Student: The target is a Tir chaperone protein (CesT) family protein from Lonsdalea: MTESRLIDVENGAAFIAAMNRQQPTRWLAQSGIELRFQFGELDGWALELSIEPGRQYPGLLRQILSRRYDRDAETEGAHIFLRETNVLTIGWLLRQPAVEYPQVVRELFQLAGVECEALERTD

The starting minibinder is: SKAAIQRALQAFYRRLNRLLRAVRKHKKDPKIMKKLRKELERLKAIAKRKFGNVPQPIKKIIATFLDGLQRIIDQ

Backbone model:
Amino acid sequence: MTESRLIDVENGAAFIAAMNRQQPTRWLAQSGIELRFQFGELDGWALELSIEPGRQYPGLLRQILSRRYDRDAETEGAHIFLRETNVLTIGWLLRQPAVEYPQVVRELFQLAGVECEALERTD
Amino acid sequence: SKAAIQRALQAFYRRLNRLLRAVRKHKKDPKIMKKLRKELERLKAIAKRKFGNVPQPIKKIIATFLDGLQRIIDQ
């Protein structure tokens, strides 16, 4: 299957803008932390936050599992898996366009334990 | 065969995530929790039987996920 082209963006506000335009996009939010927004095989948009091995530490997955358990209602769409060989990933299948994208993105960062920059434009 | 292992891993991750949600939903139901504890033991056995030869980073993540679920169930 051919991977769809992803437009690279430089910040959270641009990532949200691309999501609102239904544009496949990639955001390297921090060293070792990448977000992707792509249309998936199940006719739905998938949002993924990926954590590279160099950013992983002992206890990280346990913390993510604990946060997912504790915030079940807020993170209902989130699921944890390994992408490729060693990229720890938190994915969210977006089934309805009424979902507030900034909130879902913030929840992914919260699950990962990574500080999220402002997602609104400042100008 | 490589593709089959990848599909098995995806199905396994789905079961792990489903178990996590089920524990949260049914934590106060002893009969259901008994079944969920048995499911966790089955997943541990599957990991040992089916994924013994996967690369070490994958083994470590699987072991950590299983241990994390065990701790959540026991809390």

Tutor: Every binding outcome here is a prediction, drawn from target–binder structures that are themselves modeled rather than measured.

Student: The first step is p.Pro57His, in binder helix 3, where proline grazes target Thr85 and Asn86. What happens?

Tutor: It ranks far worse. Histidine rests against target Asn86, while binder Ile61 loses target Leu61, so the larger ring may disturb nearby packing.

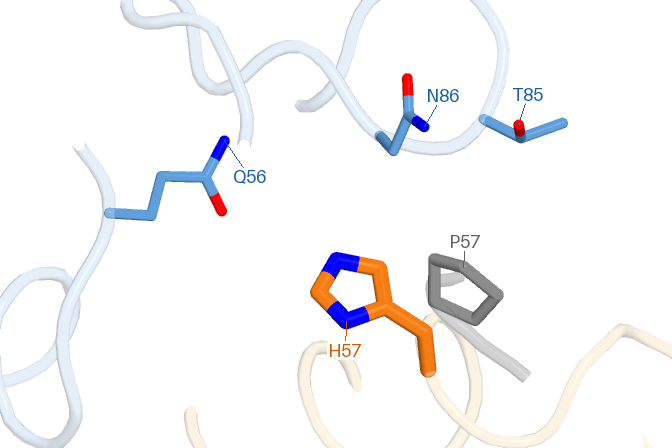
Replacement p.Pro57His near target Thr85 and Asn86, with the old side chain gray, the new orange and target residues blue. Here and below, any dashes link polar atoms that lie close in one sampled model; the description keeps to bonds found in a majority of the models.

Student: What about p.Tyr13Val with p.Asn17Asp, in helix 1? Tyr13 touches target Phe81 and Leu82; Asn17 meets target His79 and hydrogen-bonds to the Ile80 backbone.

Tutor: The pair is predicted to be strongly deleterious, and no reliable complex emerges. Losing the aromatic ring or the amide's hydrogen-bond donor could each explain that.

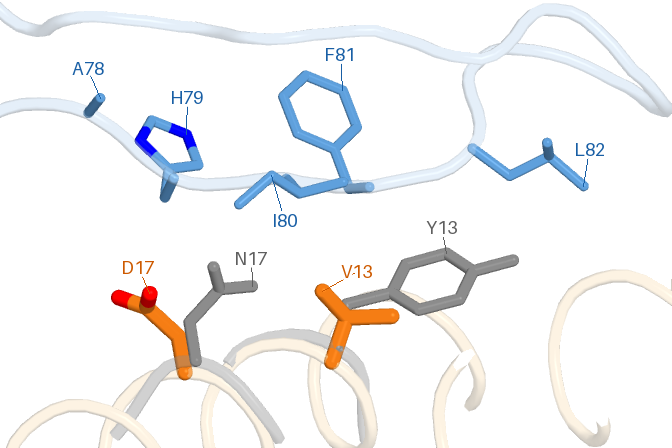
Replacements p.Tyr13Val and p.Asn17Asp, overlaid on the earlier pose, near target His79 through Leu82.

Student: And p.Arg21Tyr with p.Arg24Ile? Arg21 lies against like-charged target Arg68; Arg24 touches target Tyr69 and Asp72, hydrogen-bonding to the former's backbone.

Tutor: The ranking hardly moves, so the start remains the baseline. Tyr21 hydrogen-bonds to target Glu76, and Ile24 meets target Arg68, Tyr69 and Asp72. Losing the backbone bond and some packing elsewhere may offset the gains.

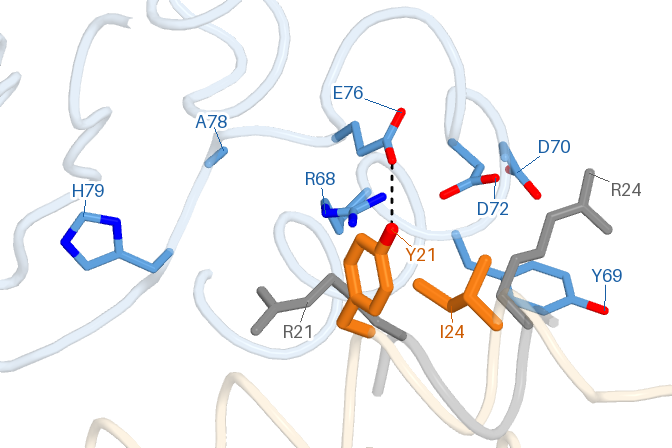
Replacements p.Arg21Tyr and p.Arg24Ile near target Arg68, Tyr69, Asp72 and Glu76.

Student: Suppose p.Arg24Lys comes with p.Leu20Phe, whose leucine sits against target Arg68 and Tyr69?

Tutor: That is far inferior by the score, with no dependable pose. Phenylalanine may be too bulky, but this step cannot separate the replacements.

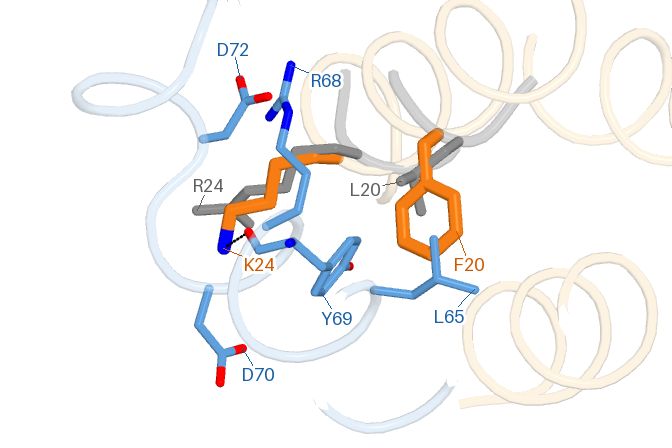
Replacements p.Leu20Phe and p.Arg24Lys near target Arg68, Tyr69 and Asp72.

Student: How about p.Asn17Ser with p.Arg24Lys, changing the residues that bond to the target backbone at Ile80 and Tyr69?

Tutor: It ranks far worse, and the binder's placement is uncertain. Serine may be too short to keep asparagine's bond, though its effect is not isolated.

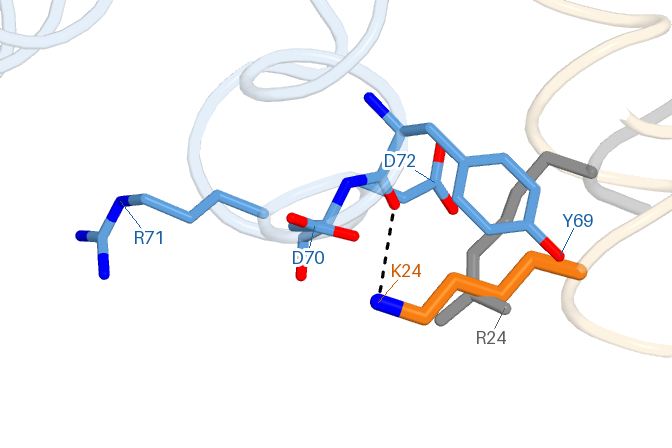
Replacement p.Arg24Lys near target Tyr69 and Asp72.

Student: What does p.Pro57Glu do, where proline brushes target Thr85 and Asn86?

Tutor: It is predicted to stabilize the complex greatly and becomes the baseline. Glutamate only brushes the same residues, so the contacts do not explain the gain.

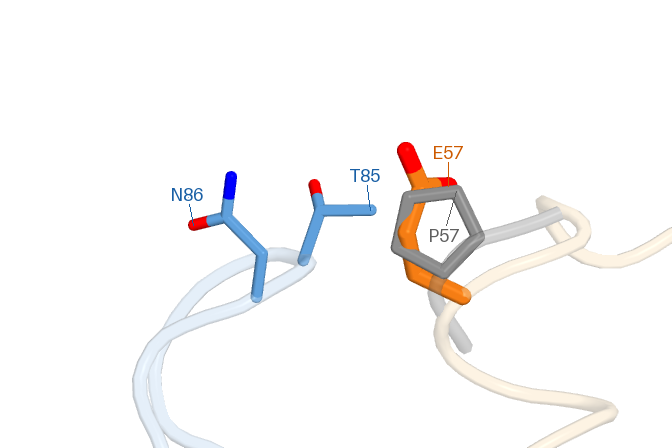
Replacement p.Pro57Glu near target Thr85 and Asn86.

Student: Next come p.Val23Ile and p.Arg24Lys. Both old residues touch target Tyr69, and the arginine also reaches target Asp72.

Tutor: This ranks better, and both are carried forward. Ile23 still meets target Tyr69, perhaps more snugly, and Lys24 keeps arginine's contacts, backbone bond included. Neither earns sole credit. Lysine's acceptability here casts suspicion on its earlier partners, although the background has changed.

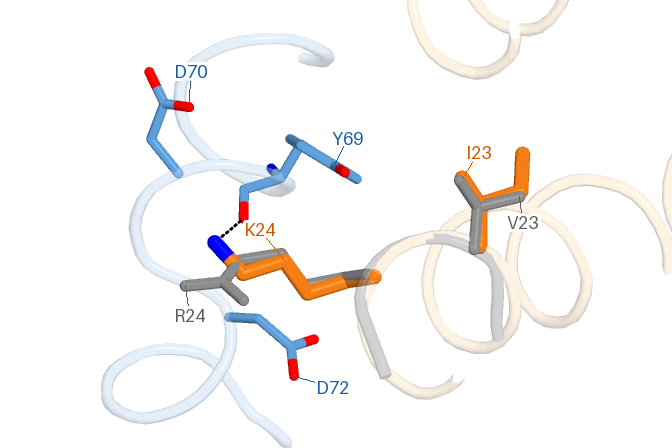
Replacements p.Val23Ile and p.Arg24Lys near target Tyr69 and Asp72.

Student: What if p.Glu57Pro restores proline? The glutamate now skims target Leu82, Thr85 and Asn86.

Tutor: The reversal is predicted to be neutral, and Glu57 stays. Proline makes the same faint contacts. Glutamate's earlier advantage may depend on the surrounding sequence.

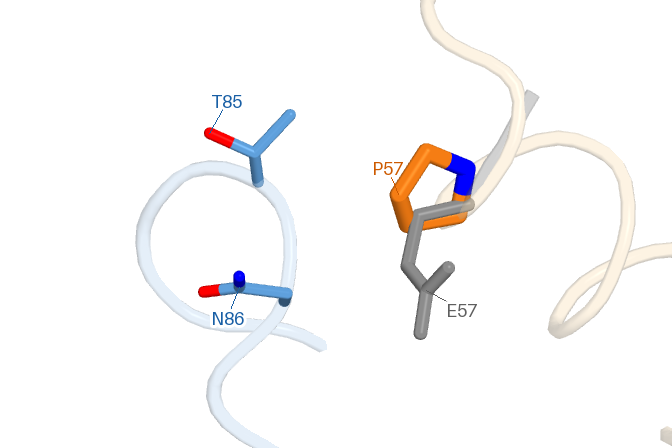
Replacement p.Glu57Pro near target Thr85 and Asn86.

Student: And p.Tyr13Phe with p.Ile61Phe? Tyr13 lies on target Phe81 and Leu82, and Ile61, in helix 3, on target Leu61 and Leu82.

Tutor: The pair is superior by the score and joins the baseline. Phe13 keeps tyrosine's contacts, while Phe61 additionally reaches target Ile80, Phe81 and Leu88. Fuller coverage of this hydrophobic patch is a plausible reason, but removing the tyrosine hydroxyl may also contribute.

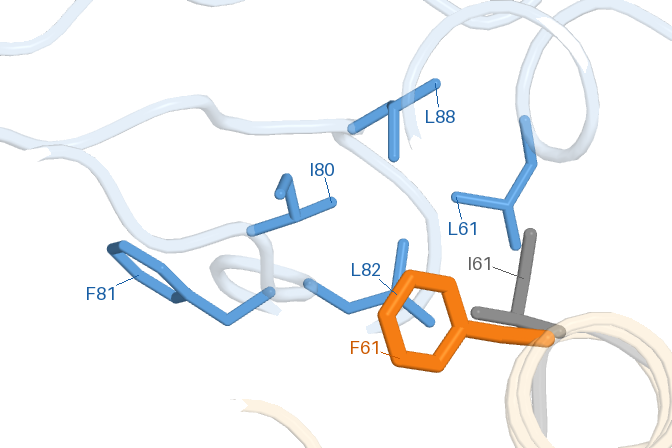
Replacement p.Ile61Phe near target Leu61, Ile80, Phe81, Leu82 and Leu88.

Student: Binder Arg71 lies against another positive residue, target Arg62. How does p.Arg71Asp fare?

Tutor: It ranks about level, leaving the baseline unchanged. Aspartate forms a salt bridge with target Arg62, but the cost of shedding water may cancel the attraction.

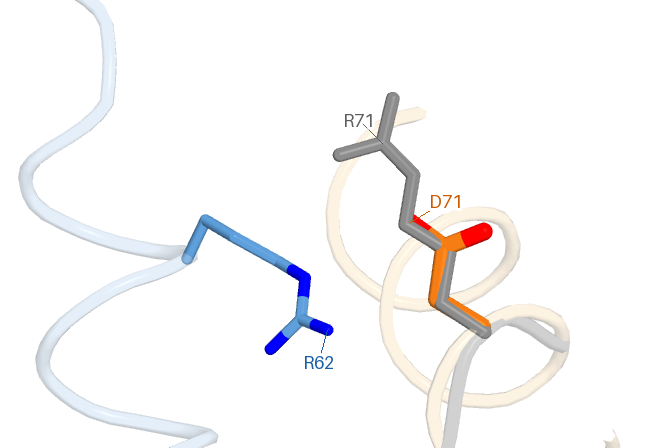
Replacement p.Arg71Asp near target Arg62.

Student: What about p.Gln10Met with p.Lys27Leu? Gln10 grazes target Phe81 and Leu82, and Lys27, in a loop, grazes target Tyr69.

Tutor: They are predicted to be neutral and are not kept. Methionine settles against target Phe81, while leucine hardly reaches target Tyr69. Both positions may be too peripheral to matter much.

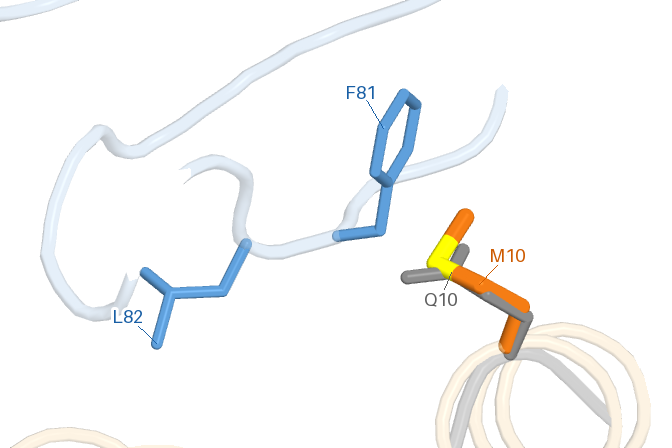
Replacement p.Gln10Met near target Phe81 and Leu82.

Student: Consider p.Phe65Lys with p.Arg71Glu, in helix 3. The old residues touch target Leu65 and Arg62, respectively.

Tutor: They are predicted to destabilize the complex severely, and no trustworthy pose results. Since position 71 tolerates aspartate, the likelier cause is lysine's charge entering a hydrophobic contact.

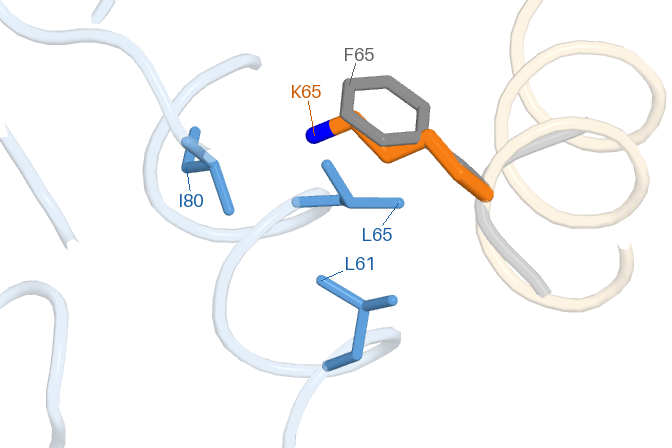
Replacement p.Phe65Lys, overlaid on the earlier pose, near target Leu61, Leu65 and Ile80.

Student: And p.Lys27Arg with p.Glu57Asp? Lys27 skims target Tyr69, and Glu57 now rests on target Thr85 and Asn86.

Tutor: The score is comparable, so the baseline holds. Arginine hydrogen-bonds to target Tyr69, while the shorter aspartate keeps target Asn86 but loses its packing on Thr85, possibly an even trade.

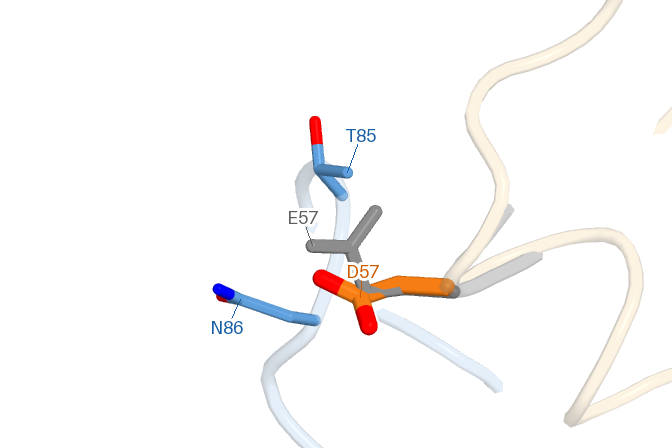
Replacement p.Glu57Asp near target Thr85 and Asn86.

Student: Suppose p.Gln10Met, at the edge of target Phe81 and Leu82, accompanies p.Ile58Thr, whose isoleucine contacts target Leu82 and Thr85?

Tutor: Predicted stability is about the same, and neither is retained. Methionine again meets target Phe81. Threonine keeps target Leu82 and hydrogen-bonds to the Thr85 backbone, perhaps compensating for its smaller nonpolar surface.

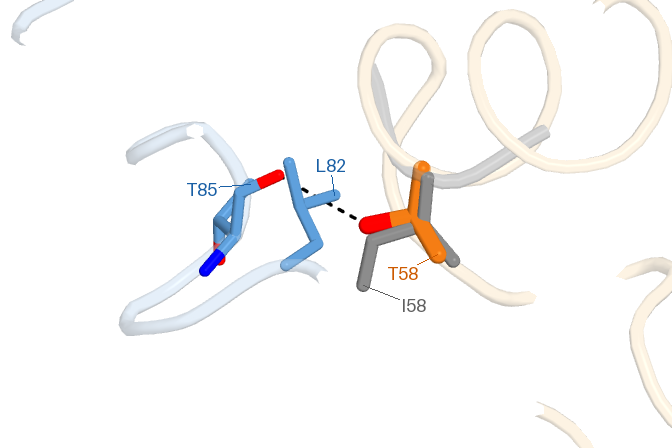
Replacement p.Ile58Thr near target Leu82 and Thr85.

Student: How about p.Glu57Asp with p.Arg71Val? The glutamate touches target Thr85 and Asn86, and the arginine target Arg62.

Tutor: This ranks alongside the baseline, which stands. Aspartate keeps both neighbors, and valine scarcely reaches target Arg62. Again, the like-charge pairing seems to cost little.

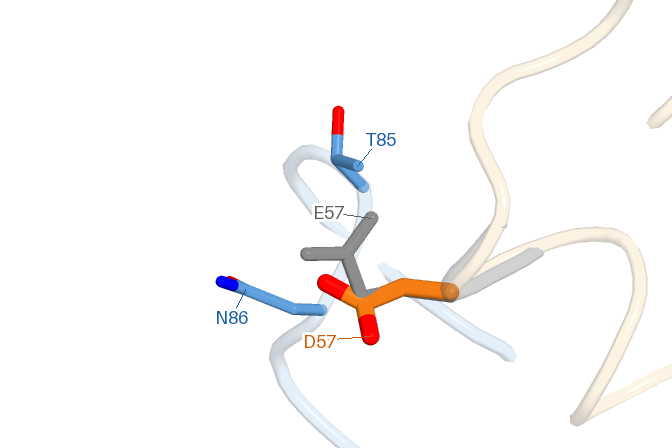
Replacement p.Glu57Asp near target Thr85 and Asn86.

Student: What does p.Thr64Asn do in helix 3, where threonine leans on target Leu61?

Tutor: It is predicted to be neutral and is not adopted. Asparagine only grazes target Leu61, but binder Phe65 now meets that residue and binder Ile72 meets target Leu65, which may compensate.

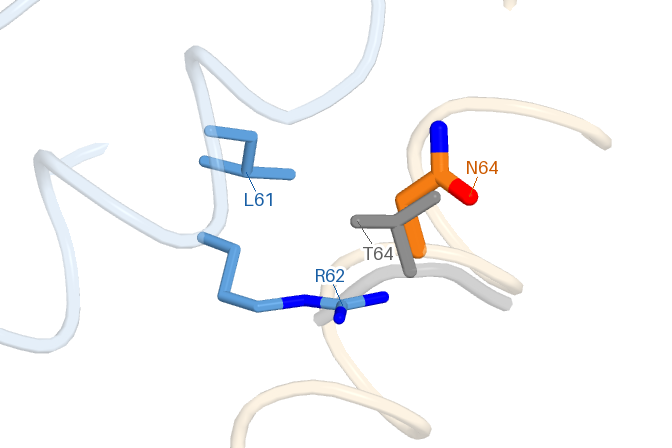
Replacement p.Thr64Asn near target Leu61 and Arg62.

Student: Which design ranks best overall?

Tutor: The one carrying p.Tyr13Phe, p.Val23Ile, p.Arg24Lys, p.Pro57Glu and p.Ile61Phe. It ranks far better than the start, and its interface is modeled with confidence.

Its sequence is: SKAAIQRALQAFFRRLNRLLRAIKKHKKDPKIMKKLRKELERLKAIAKRKFGNVPQEIKKFIATFLDGLQRIIDQ

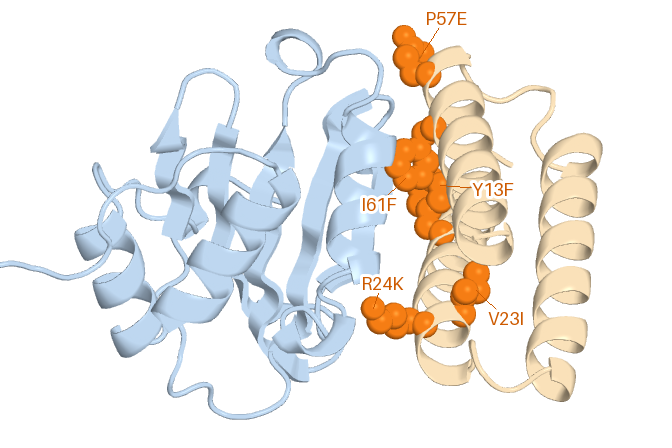
The final complex, with the target pale blue, the binder pale orange and side chains differing from the start as orange spheres.

Student: So what does this target want from a binder?

Tutor: The predictions favor hydrophobic coverage of the target strand from Ile80 to Leu82 and of its helical Leu61 and Leu65. Phenylalanines at binder positions 13, 61 and 65 supply much of it. Around target Tyr69, they favor aliphatic side chains such as binder Leu20 and Ile23. The best design also hydrogen-bonds to the target backbone through Asn17 and Lys24.

Glutamate is a reasonable choice at binder position 57, although aspartate and, in one background, proline rank similarly. Binder positions 10, 21, 27, 58, 64 and 71 tolerate some change, and new hydrogen bonds or a salt bridge among them bring no clear predicted gain.

The predictions argue against histidine at binder position 57. Less directly, because the evidence comes from paired replacements, they also disfavor a small residue at 13, losing the amide at 17, a bulky ring at 20 and a positive charge at 65.